# Side-chain chemistry at a nanobody interface with a Nicotiana F-box protein

A surface that mixes hydrocarbon, charges of both signs and exposed peptide backbone poses a chemical problem: a binder must displace water from it while compensating the polar groups it buries. The site considered here, formed by helices and loops of the Nicotiana F-box/FBD/LRR-repeat protein At1g13570-like, was such a surface, and the binder was a 117-residue nanobody.

Target sequence: MSNDDYMGKYLDPWIIFVSKHGIQKLTIHLPDSREYELPYGILTCSSLTHLEVFASAVFKPSDCVKFPNLVSLELEDTQIEFAPKLENLTIDDIDIENLNPIVTSIKHLSLDGSSLKTLAELFHVPADRLVLPQNLQTLKICDLKISVEQFPCALILLRGSSNLYELDLSVAVQVEESDIRELSSYLSKAESHVNEALSMIQKMRVKEFKGSRAEMYLIKLLLAHSPKLEKMIVEQFKNFNSGECIEHLKELISFPRASTKAVIKYL

Starting nanobody: EVQLVESGGGLVQPGGSLTLSCAASGFDFRFYVMAWYRQAPGKKRELVAYINPGGGTSYMKSVKGRFTISRDNAKNSVYLQMNSLRAEDTAVYYCAADDKLLEERYWGQGTLVTVSS

Co-folded model of the target and the binder:
């Protein structure tokens, strides 16, 4: 029996059954990256508050999909018509076709650098249909490229959210110093917009720190433009030796800081 | 002065092809997302395709596989290759340059594409 036959014969009936029994929290962990379309029954389960689908499962709602009580969603390829209580959205290794129906309630957004391509598409649609998250409190971005293609999209998200408290980042491997120079040249023309985007952030974390030039550029930029920053946490990718740690710390502490109370923690 | 000048529009039969061009000046073309929009009579202007500074592209569903957007940063130009044209592709096509972070958007004057037998 193929995995497709298994999912159709066993998983679909089970999902339909649990959706009729008032399930509030549902986690589906599928083996391998394959496309499994969630059955209609789960798409109409009004009792759900938390839905997690791990793997490359496809969740392609069409008409009539509504999750009136959904608070947390982690999916691939989803469009949700009505989710007024959604606060937590995680986007890992997936394409999102449209965020507009769900962005007004989101407080905690997690995504990766490849998903920023989808967000860039949203930023270039004509004006009044684009709704950025305005209630965002935390933003997490994994594998962010320090380039003119991705980094400005992250700043636009930050600028739209006056309540944003925490920023959590990891940086994709950059192969060329020229990408950083090009971004730096671009951002020199956008200094007021960078200041606006970072004006309210109190806590930042740079995860999987490798000591790269792109990471140092990012941290320098964040420290220089975040006047309310209280804590910058830099978490090592691996256990660096003492010499490497000292070199990293010397550079990090040399960066100018917009916030006099900012503390750098190297973990 | 910012200018976007479209060319290449005209009358073509269904199934035919056209290449639209847009020449840009007055801003740093390398950093802008370039796009083609179209507006049919009595309808709202709609996004057809865009291409970002890094070369990534996107298309509206009805033109995927038929239209190709490209850019040449050395010539400050963006192109729209339109193949397998249909009557519903008839519209005025506009070139646009966008920078959402700088909050800048510029429009061309438009070029008419008519698809009819």
């Amino acid at each position: 029996m193929s995995n497709d036959d298994y999912m159709g014969k066993y998983l679909d009936p089970w999902i339909i059954f649990v959706s009729k029994h008032g399930i509030q929290k549902l986690t589906i962990h599928l083996p391998d990256s394959r496309e499994y379309e969630l059955p209609y029954g789960i798409l109409t389960c009004s009792s759900l508050t938390h839905l997690e689908v791990f793997a490359s499962a496809v969740f392609k709602p069409s008409d009539c999909v509504k999750f009136p009580n959904l608070v947390s969603l982690e999916l691939e390829d989803t469009q949700i018509e009505f989710a007024p209580k959604l606060e937590n959205l995680t986007i890992d290794d997936i394409d999102i076709e449209n965020l507009n129906p769900i962005v007004t309630s989101i407080k905690h957004l997690s995504l990766d650098g490849s998903s920023l391509k989808t967000l860039a598409e949203l930023f270039h649609v004509p004006a009044d249909r684009l709704v950025l998250p305005q209630n965002l409190q935390t933003l997490k971005i994994c594998d962010l490229k320090i380039s003119v293609e991705q980094f400005p999209c992250a700043l636009i998200l930050l600028r739209g959210s006056s309540n944003l408290y925490e920023l959590d980042l990891s940086v994709a491997v950059q192969v060329e110093e020229s990408d950083i120079r090009e971004l730096s040249s671009y951002l020199s023309k956008a200094e007021s917009h960078v200041n606006e985007a970072l004006s309210m952030i109190q806590k930042m974390r740079v995860k999987e720190f490798k000591g790269s030039r792109a990471e140092m550029y990012l941290i320098k930029l964040l420290l220089a433009h975040s006047p309310k920053l209280e804590k910058m946490i830099v978490e090592q990718f691996k256990n660096f030796n003492s010499g490497e740690c000292i070199e990293h710390l010397k550079e990090l502490i040399s960066f100018p800081r917009a916030s006099t109370k900012a503390v750098i923690k190297y973990l | 002065e910012v200018q976007l000048v479209e060319s290449g529009g005209g009358l073509v039969q269904p199934g035919g092809s056209l290449t639209l061009s847009c020449a840009a000046s007055g801003f740093d073309f390398r950093f802008y997302v370039m796009a083609w929009y179209r507006q049919a009579p009595g309808k709202k202007r709609e996004l057809v395709a865009y291409i970002n500074p890094g070369g990534g592209t996107s298309y509206m569903k009805s033109v995927k596989g038929r239209f190709t957007i490209s850019r040449d940063n050395a010539k400050n130009s963006v192109y729209l290759q339109m193949n397998s044209l249909r009557a519903e592709d008839t519209a005025v096509y506009y070139c646009a340059a966008d920078d959402k972070l700088l909050e800048e958007r510029y429009w061309g004057q438009g070029t008419l594409v008519t698809v009819s037998s």

Residues are numbered sequentially along each chain, not by an antibody scheme. All structures and binding effects described here were computed, and none is an experimental observation. Each round was built on, and compared with, the best variant so far, called the working design.

## Round 1: D99N

In silico, D99N raised affinity for the target, and it was carried forward. The starting nanobody could not be placed reliably, whereas the variant's Asn99, in CDR3, hydrogen-bonded to target Tyr186. A neutral amide probably suited this position better than a similarly sized carboxylate, which is costlier to remove from water.

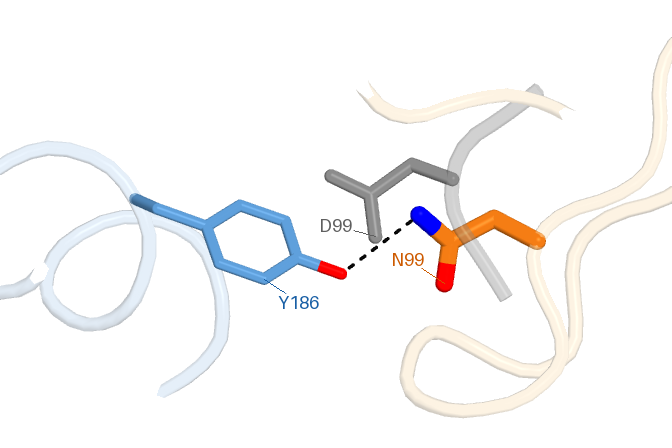
D99N beside target Tyr186, with the old side chain in gray, the new one in orange and target residues in blue. These views use one predicted model apiece and draw its polar contacts as dashes; the description keeps to bonds found in a majority of the models.

## Round 2: F31N

Under the F31N variant, interaction with the target was predicted to be disfavoured. Phe31 in CDR1 had rested against target Val148 and Tyr186, and with asparagine the binding mode became uncertain. A small amide presumably could not replace the ring's nonpolar surface, and the working design kept Phe31.

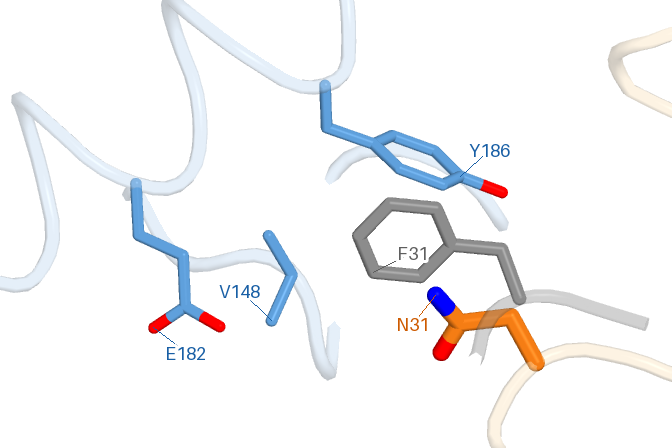
F31N with target Val148, Glu182 and Tyr186.

## Round 3: F31D and Y50D

The prediction for F31D with Y50D was that binding went sharply down, and neither was kept. Besides Phe31, the binder lost CDR2 Tyr50, which had covered target Val125 and Pro126, and no dependable pose emerged. Carboxylates are poor partners for nonpolar patches, although the cost could not be divided between the edits.

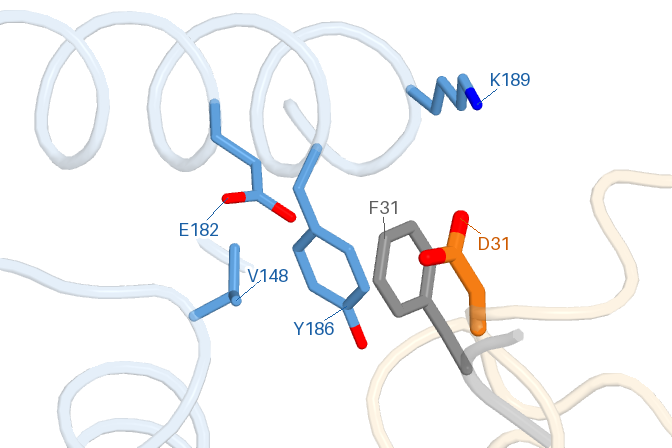
F31D with target Val148, Glu182, Tyr186 and Lys189.

## Round 4: L102D

In this binder, L102D greatly reduced predicted binding and was set aside. Leu102 in CDR3 had lain against target Lys189 and Ala190, its backbone hydrogen-bonded to target His193. Aspartate left the complex poorly defined, suggesting that a short, charged side chain was unsuitable despite the nearby lysine.

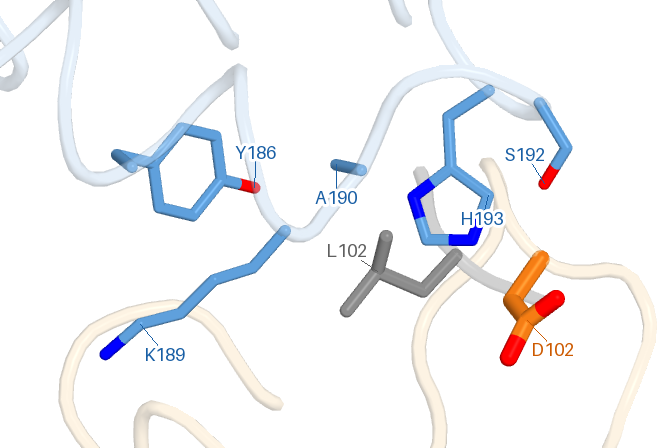
L102D with target Tyr186, Lys189, Ala190 and His193.

## Round 5: N99R

The computed effect of N99R on binding was detrimental, so the binder retained Asn99 and its hydrogen bond to target Tyr186. Arginine, like the original aspartate, gave no reliable placement. The position appeared to prefer a compact, neutral group to either charge.

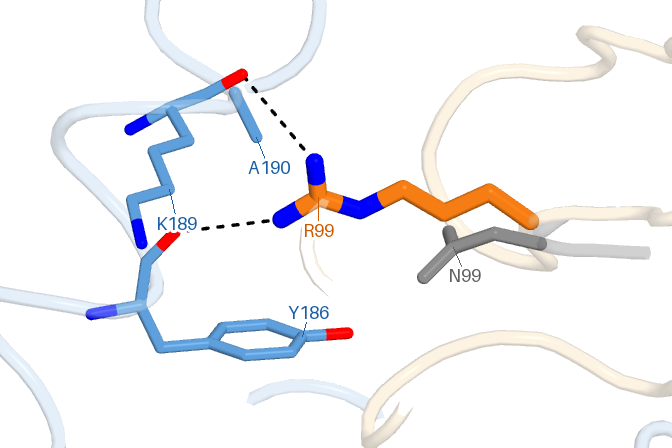
N99R with target Tyr186, Lys189 and Ala190.

## Round 6: K100N

In silico, K100N raised affinity substantially, and it entered the working design. Lys100 in CDR3 had touched target Leu130 and Ile156, with its backbone bonded to target Arg159. Asn100 gave up the Ile156 contact, kept the others and hydrogen-bonded to the backbone of target Phe123 and Val125. Binder Asp98 also gained packing against target Ala127 and a hydrogen bond to its backbone. The short amide seemed to satisfy main-chain groups that lysine had not engaged.

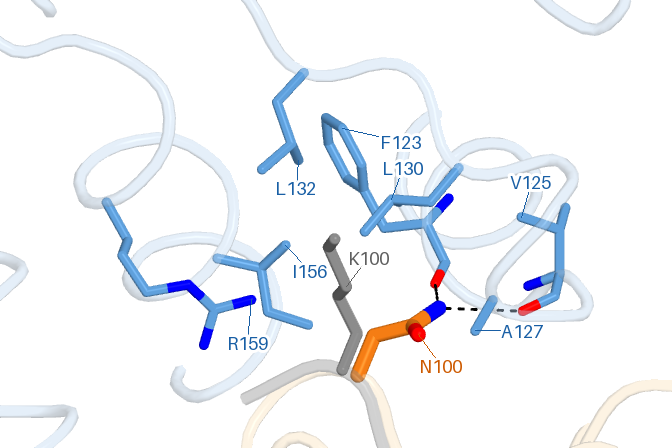
K100N with target Phe123, Val125, Ala127, Leu130, Ile156 and Arg159.

## Round 7: L101F and E103R

With L101F and E103R together, interaction was predicted to be favoured, and both CDR3 edits were carried forward. Phe101 preserved leucine's contacts with target Pro152, Leu155, Ile156 and Tyr186 and extended the packing to Leu187, Ala190 and His193. Binder Glu103 had formed a salt bridge with target Arg159 while lying near the like-charged target Glu196. Arg103 reversed this, pairing with Glu196 while sitting near Arg159. Either fuller packing or the exchanged salt bridge could have contributed.

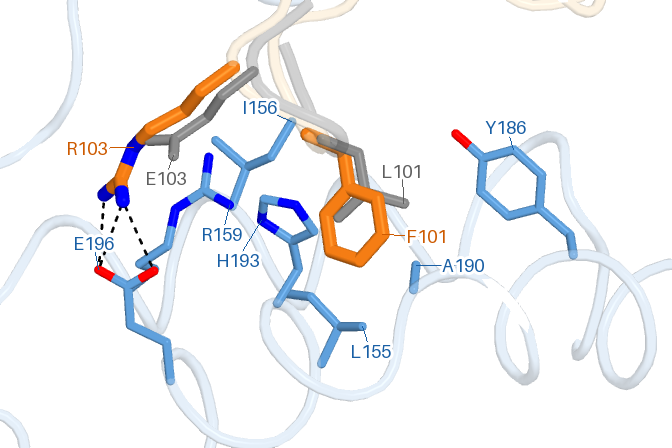
L101F and E103R with target Leu155, Ile156, Arg159, Tyr186, His193 and Glu196.

## Round 8: N100P

For N100P, the computed call was that binding went down, and the binder kept Asn100. Proline maintained the backbone bond to target Arg159 but lost the hydrogen bonds to target Phe123 and Val125 and the contact with Leu130. Its lack of a hydrogen-bond donor was a likely cause.

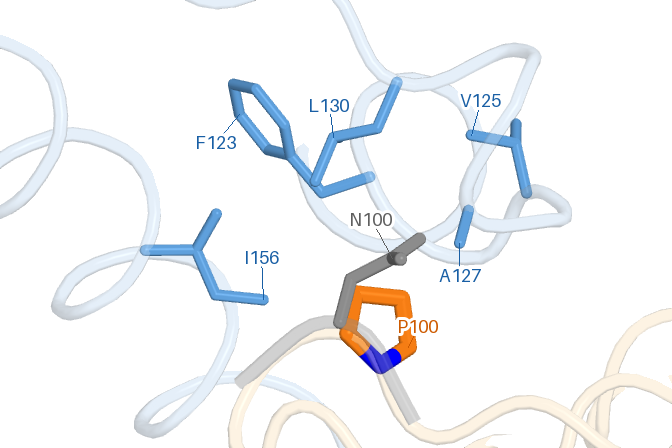
N100P with target Phe123, Val125 and Leu130.

## Round 9: N100D

In this binder, N100D markedly reduced modelled binding and was discarded. Aspartate still met target Leu130 and Arg159, but the bonds to target Phe123 and Val125 vanished, as did binder Asp98's hold on target Ala127. Because aspartate resembles asparagine in shape, the result pointed to the amide's ability to donate hydrogen bonds to backbone carbonyls.

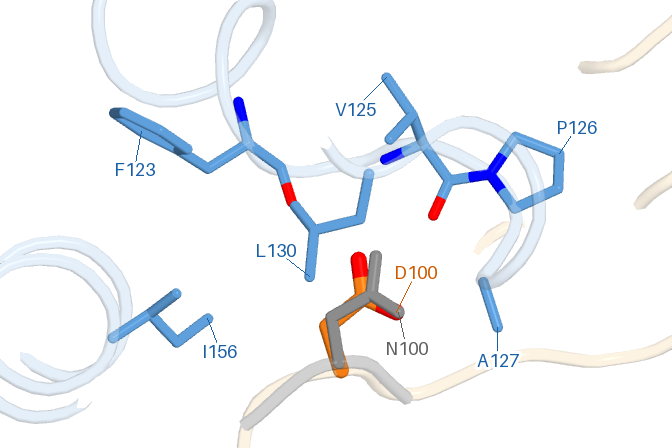
N100D with target Phe123, Val125, Ala127 and Leu130.

## Round 10: L102N and R103P

The predicted effect of L102N with R103P was strongly detrimental, and the working design stood. Binder Asn102 touched target Tyr186 and Ala190 but lacked the backbone bond to His193, while Pro103 forfeited the salt bridge to target Glu196. Binder Phe101 lost its contacts with target Leu155, Arg159 and Tyr186 and met Ala120, Phe123 and His124 instead. Proline may have distorted CDR3, but neither edit was tested alone.

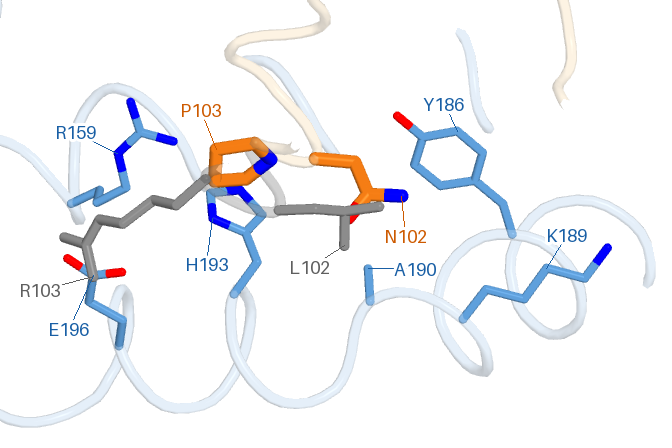
L102N and R103P with target Arg159, Tyr186, Ala190, His193 and Glu196.

## Round 11: D98E and F101L

In silico, D98E with F101L lowered affinity considerably, and both were dropped. Binder Glu98 still bonded to the backbone of target Ala127 but no longer packed against that residue. Binder Leu101 lost packing with target Leu187 and His193, as did framework Tyr37 with target Asp128. The longer acid, the smaller hydrophobe or both may have loosened the fit.

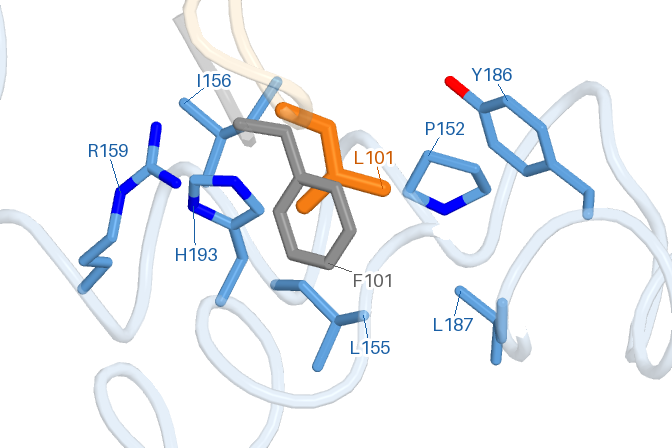
F101L with target Pro152, Leu155, Ile156, Tyr186, Leu187 and His193.

## Round 12: N52L

Under the N52L variant, interaction was predicted to be heavily disfavoured, so CDR2 retained Asn52. Asparagine had hydrogen-bonded to target Glu121 and leaned on target His124. Leucine touched both but offered no hydrogen bond, probably covering the carboxylate without compensating it.

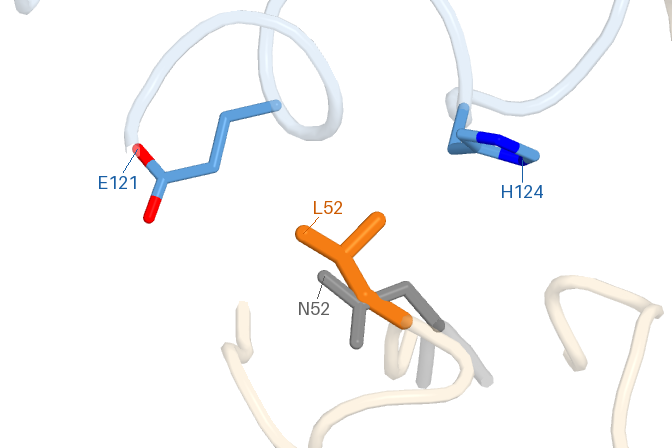
N52L with target Glu121 and His124.

## Round 13: R103D

The prediction for R103D was that binding went down, and the binder kept Arg103. Aspartate paired with target Arg159 and lay near target Glu196, as glutamate had. Elsewhere, binder Arg30 lost its salt bridge to target Glu182, binder Asn52 left target His124, and binder Phe101 traded target Leu155 for Ala120 and Phe123. Pairing with Glu196 may therefore have been more compatible with the wider interface.

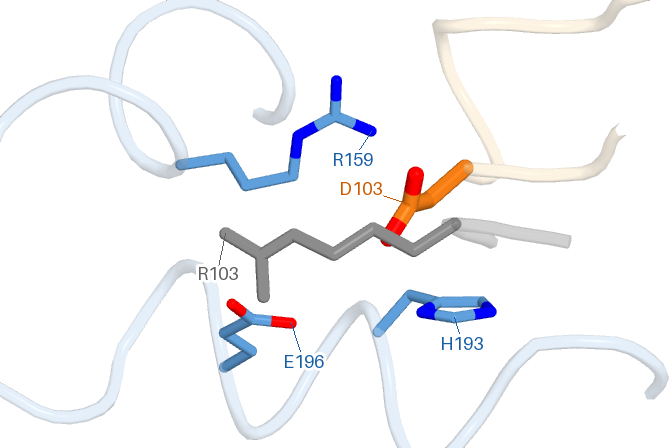
R103D with target Arg159, His193 and Glu196.

## Round 14: L102M

In this binder, L102M did not appreciably alter predicted binding, and Leu102 stayed. By then leucine made only its backbone bond to target His193. Methionine added packing against target Tyr186, Lys189 and Ala190, but binder Phe101 lost its own backbone bond to His193, so gain and loss may have cancelled.

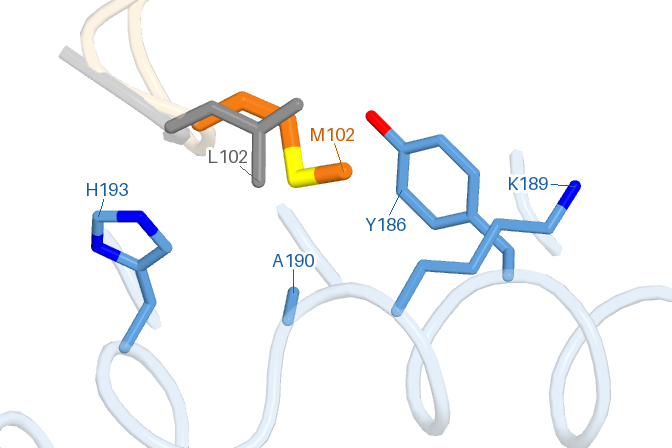
L102M with target Tyr186, Lys189, Ala190 and His193.

## Round 15: V33L and N100H

The computed effect of V33L with N100H was severely detrimental, and neither was adopted. In CDR1, Leu33 touched target His124, Val125 and Pro126, as valine had. Binder His100 kept the bond to the backbone of target Val125 and reached Ala127 but lost the bond to Phe123, while binder Asp98 parted from target Pro126. This round alone could not apportion the loss.

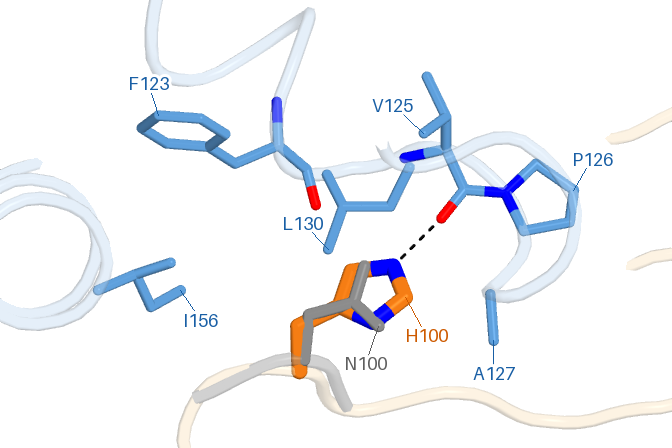
N100H with target Phe123, Val125, Pro126, Ala127 and Leu130.

## Round 16: V33L

In silico, V33L alone lowered affinity steeply, and the binder kept Val33. Leucine met the same target residues, but binder Pro53 lost its packing against target His124, and binder Asp98 its packing against target Ala127. The extra bulk plausibly held these neighbours off the surface. This edit could thus have accounted for the preceding result, leaving the effect of N100H unresolved.

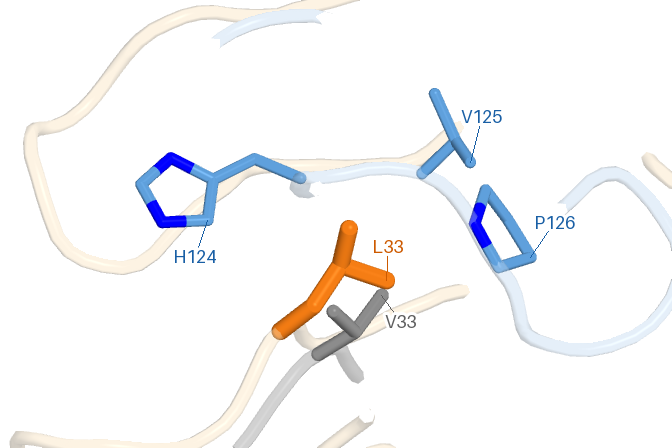
V33L with target His124, Val125 and Pro126.

## The resulting design and the preferences of the site

The best design carried D99N, K100N, L101F and E103R. It had a confidently modelled interface and was predicted to bind far better than the start.

Final nanobody: EVQLVESGGGLVQPGGSLTLSCAASGFDFRFYVMAWYRQAPGKKRELVAYINPGGGTSYMKSVKGRFTISRDNAKNSVYLQMNSLRAEDTAVYYCAADNNFLRERYWGQGTLVTVSS

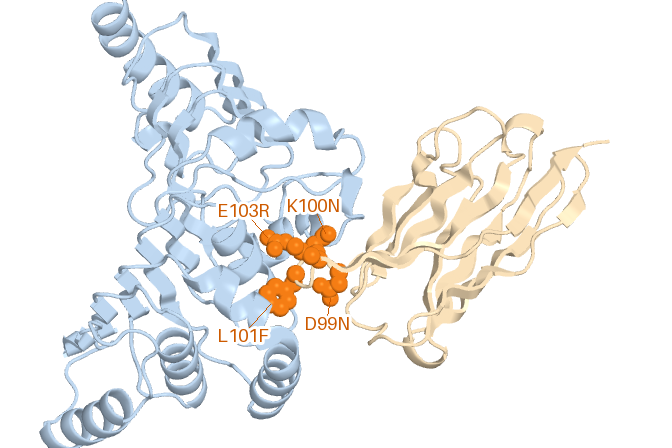
The whole final complex, with the target in pale blue, the binder in pale orange and side chains that differ from the start as orange spheres.

The predictions favoured an interface centred on the binder's CDR3. Neutral amides were preferred at position 99, facing target Tyr186, and at position 100, facing the backbone of target Phe123 and Val125. Binder Asp98 against target Ala127 and Phe101 among the nonpolar helical residues belonged to the best arrangement, although neither was varied alone. Binder position 102 accepted leucine or methionine, and position 103 did best with arginine paired to target Glu196.

Outside CDR3, the predictions favoured an aromatic ring at binder position 31, a compact valine at 33 and a hydrogen-bond donor at 52, with less direct support for Tyr50. They argued against placing carboxylates on nonpolar patches, charging position 99, enlarging position 33, or removing the amides that served the target's backbone and Glu121.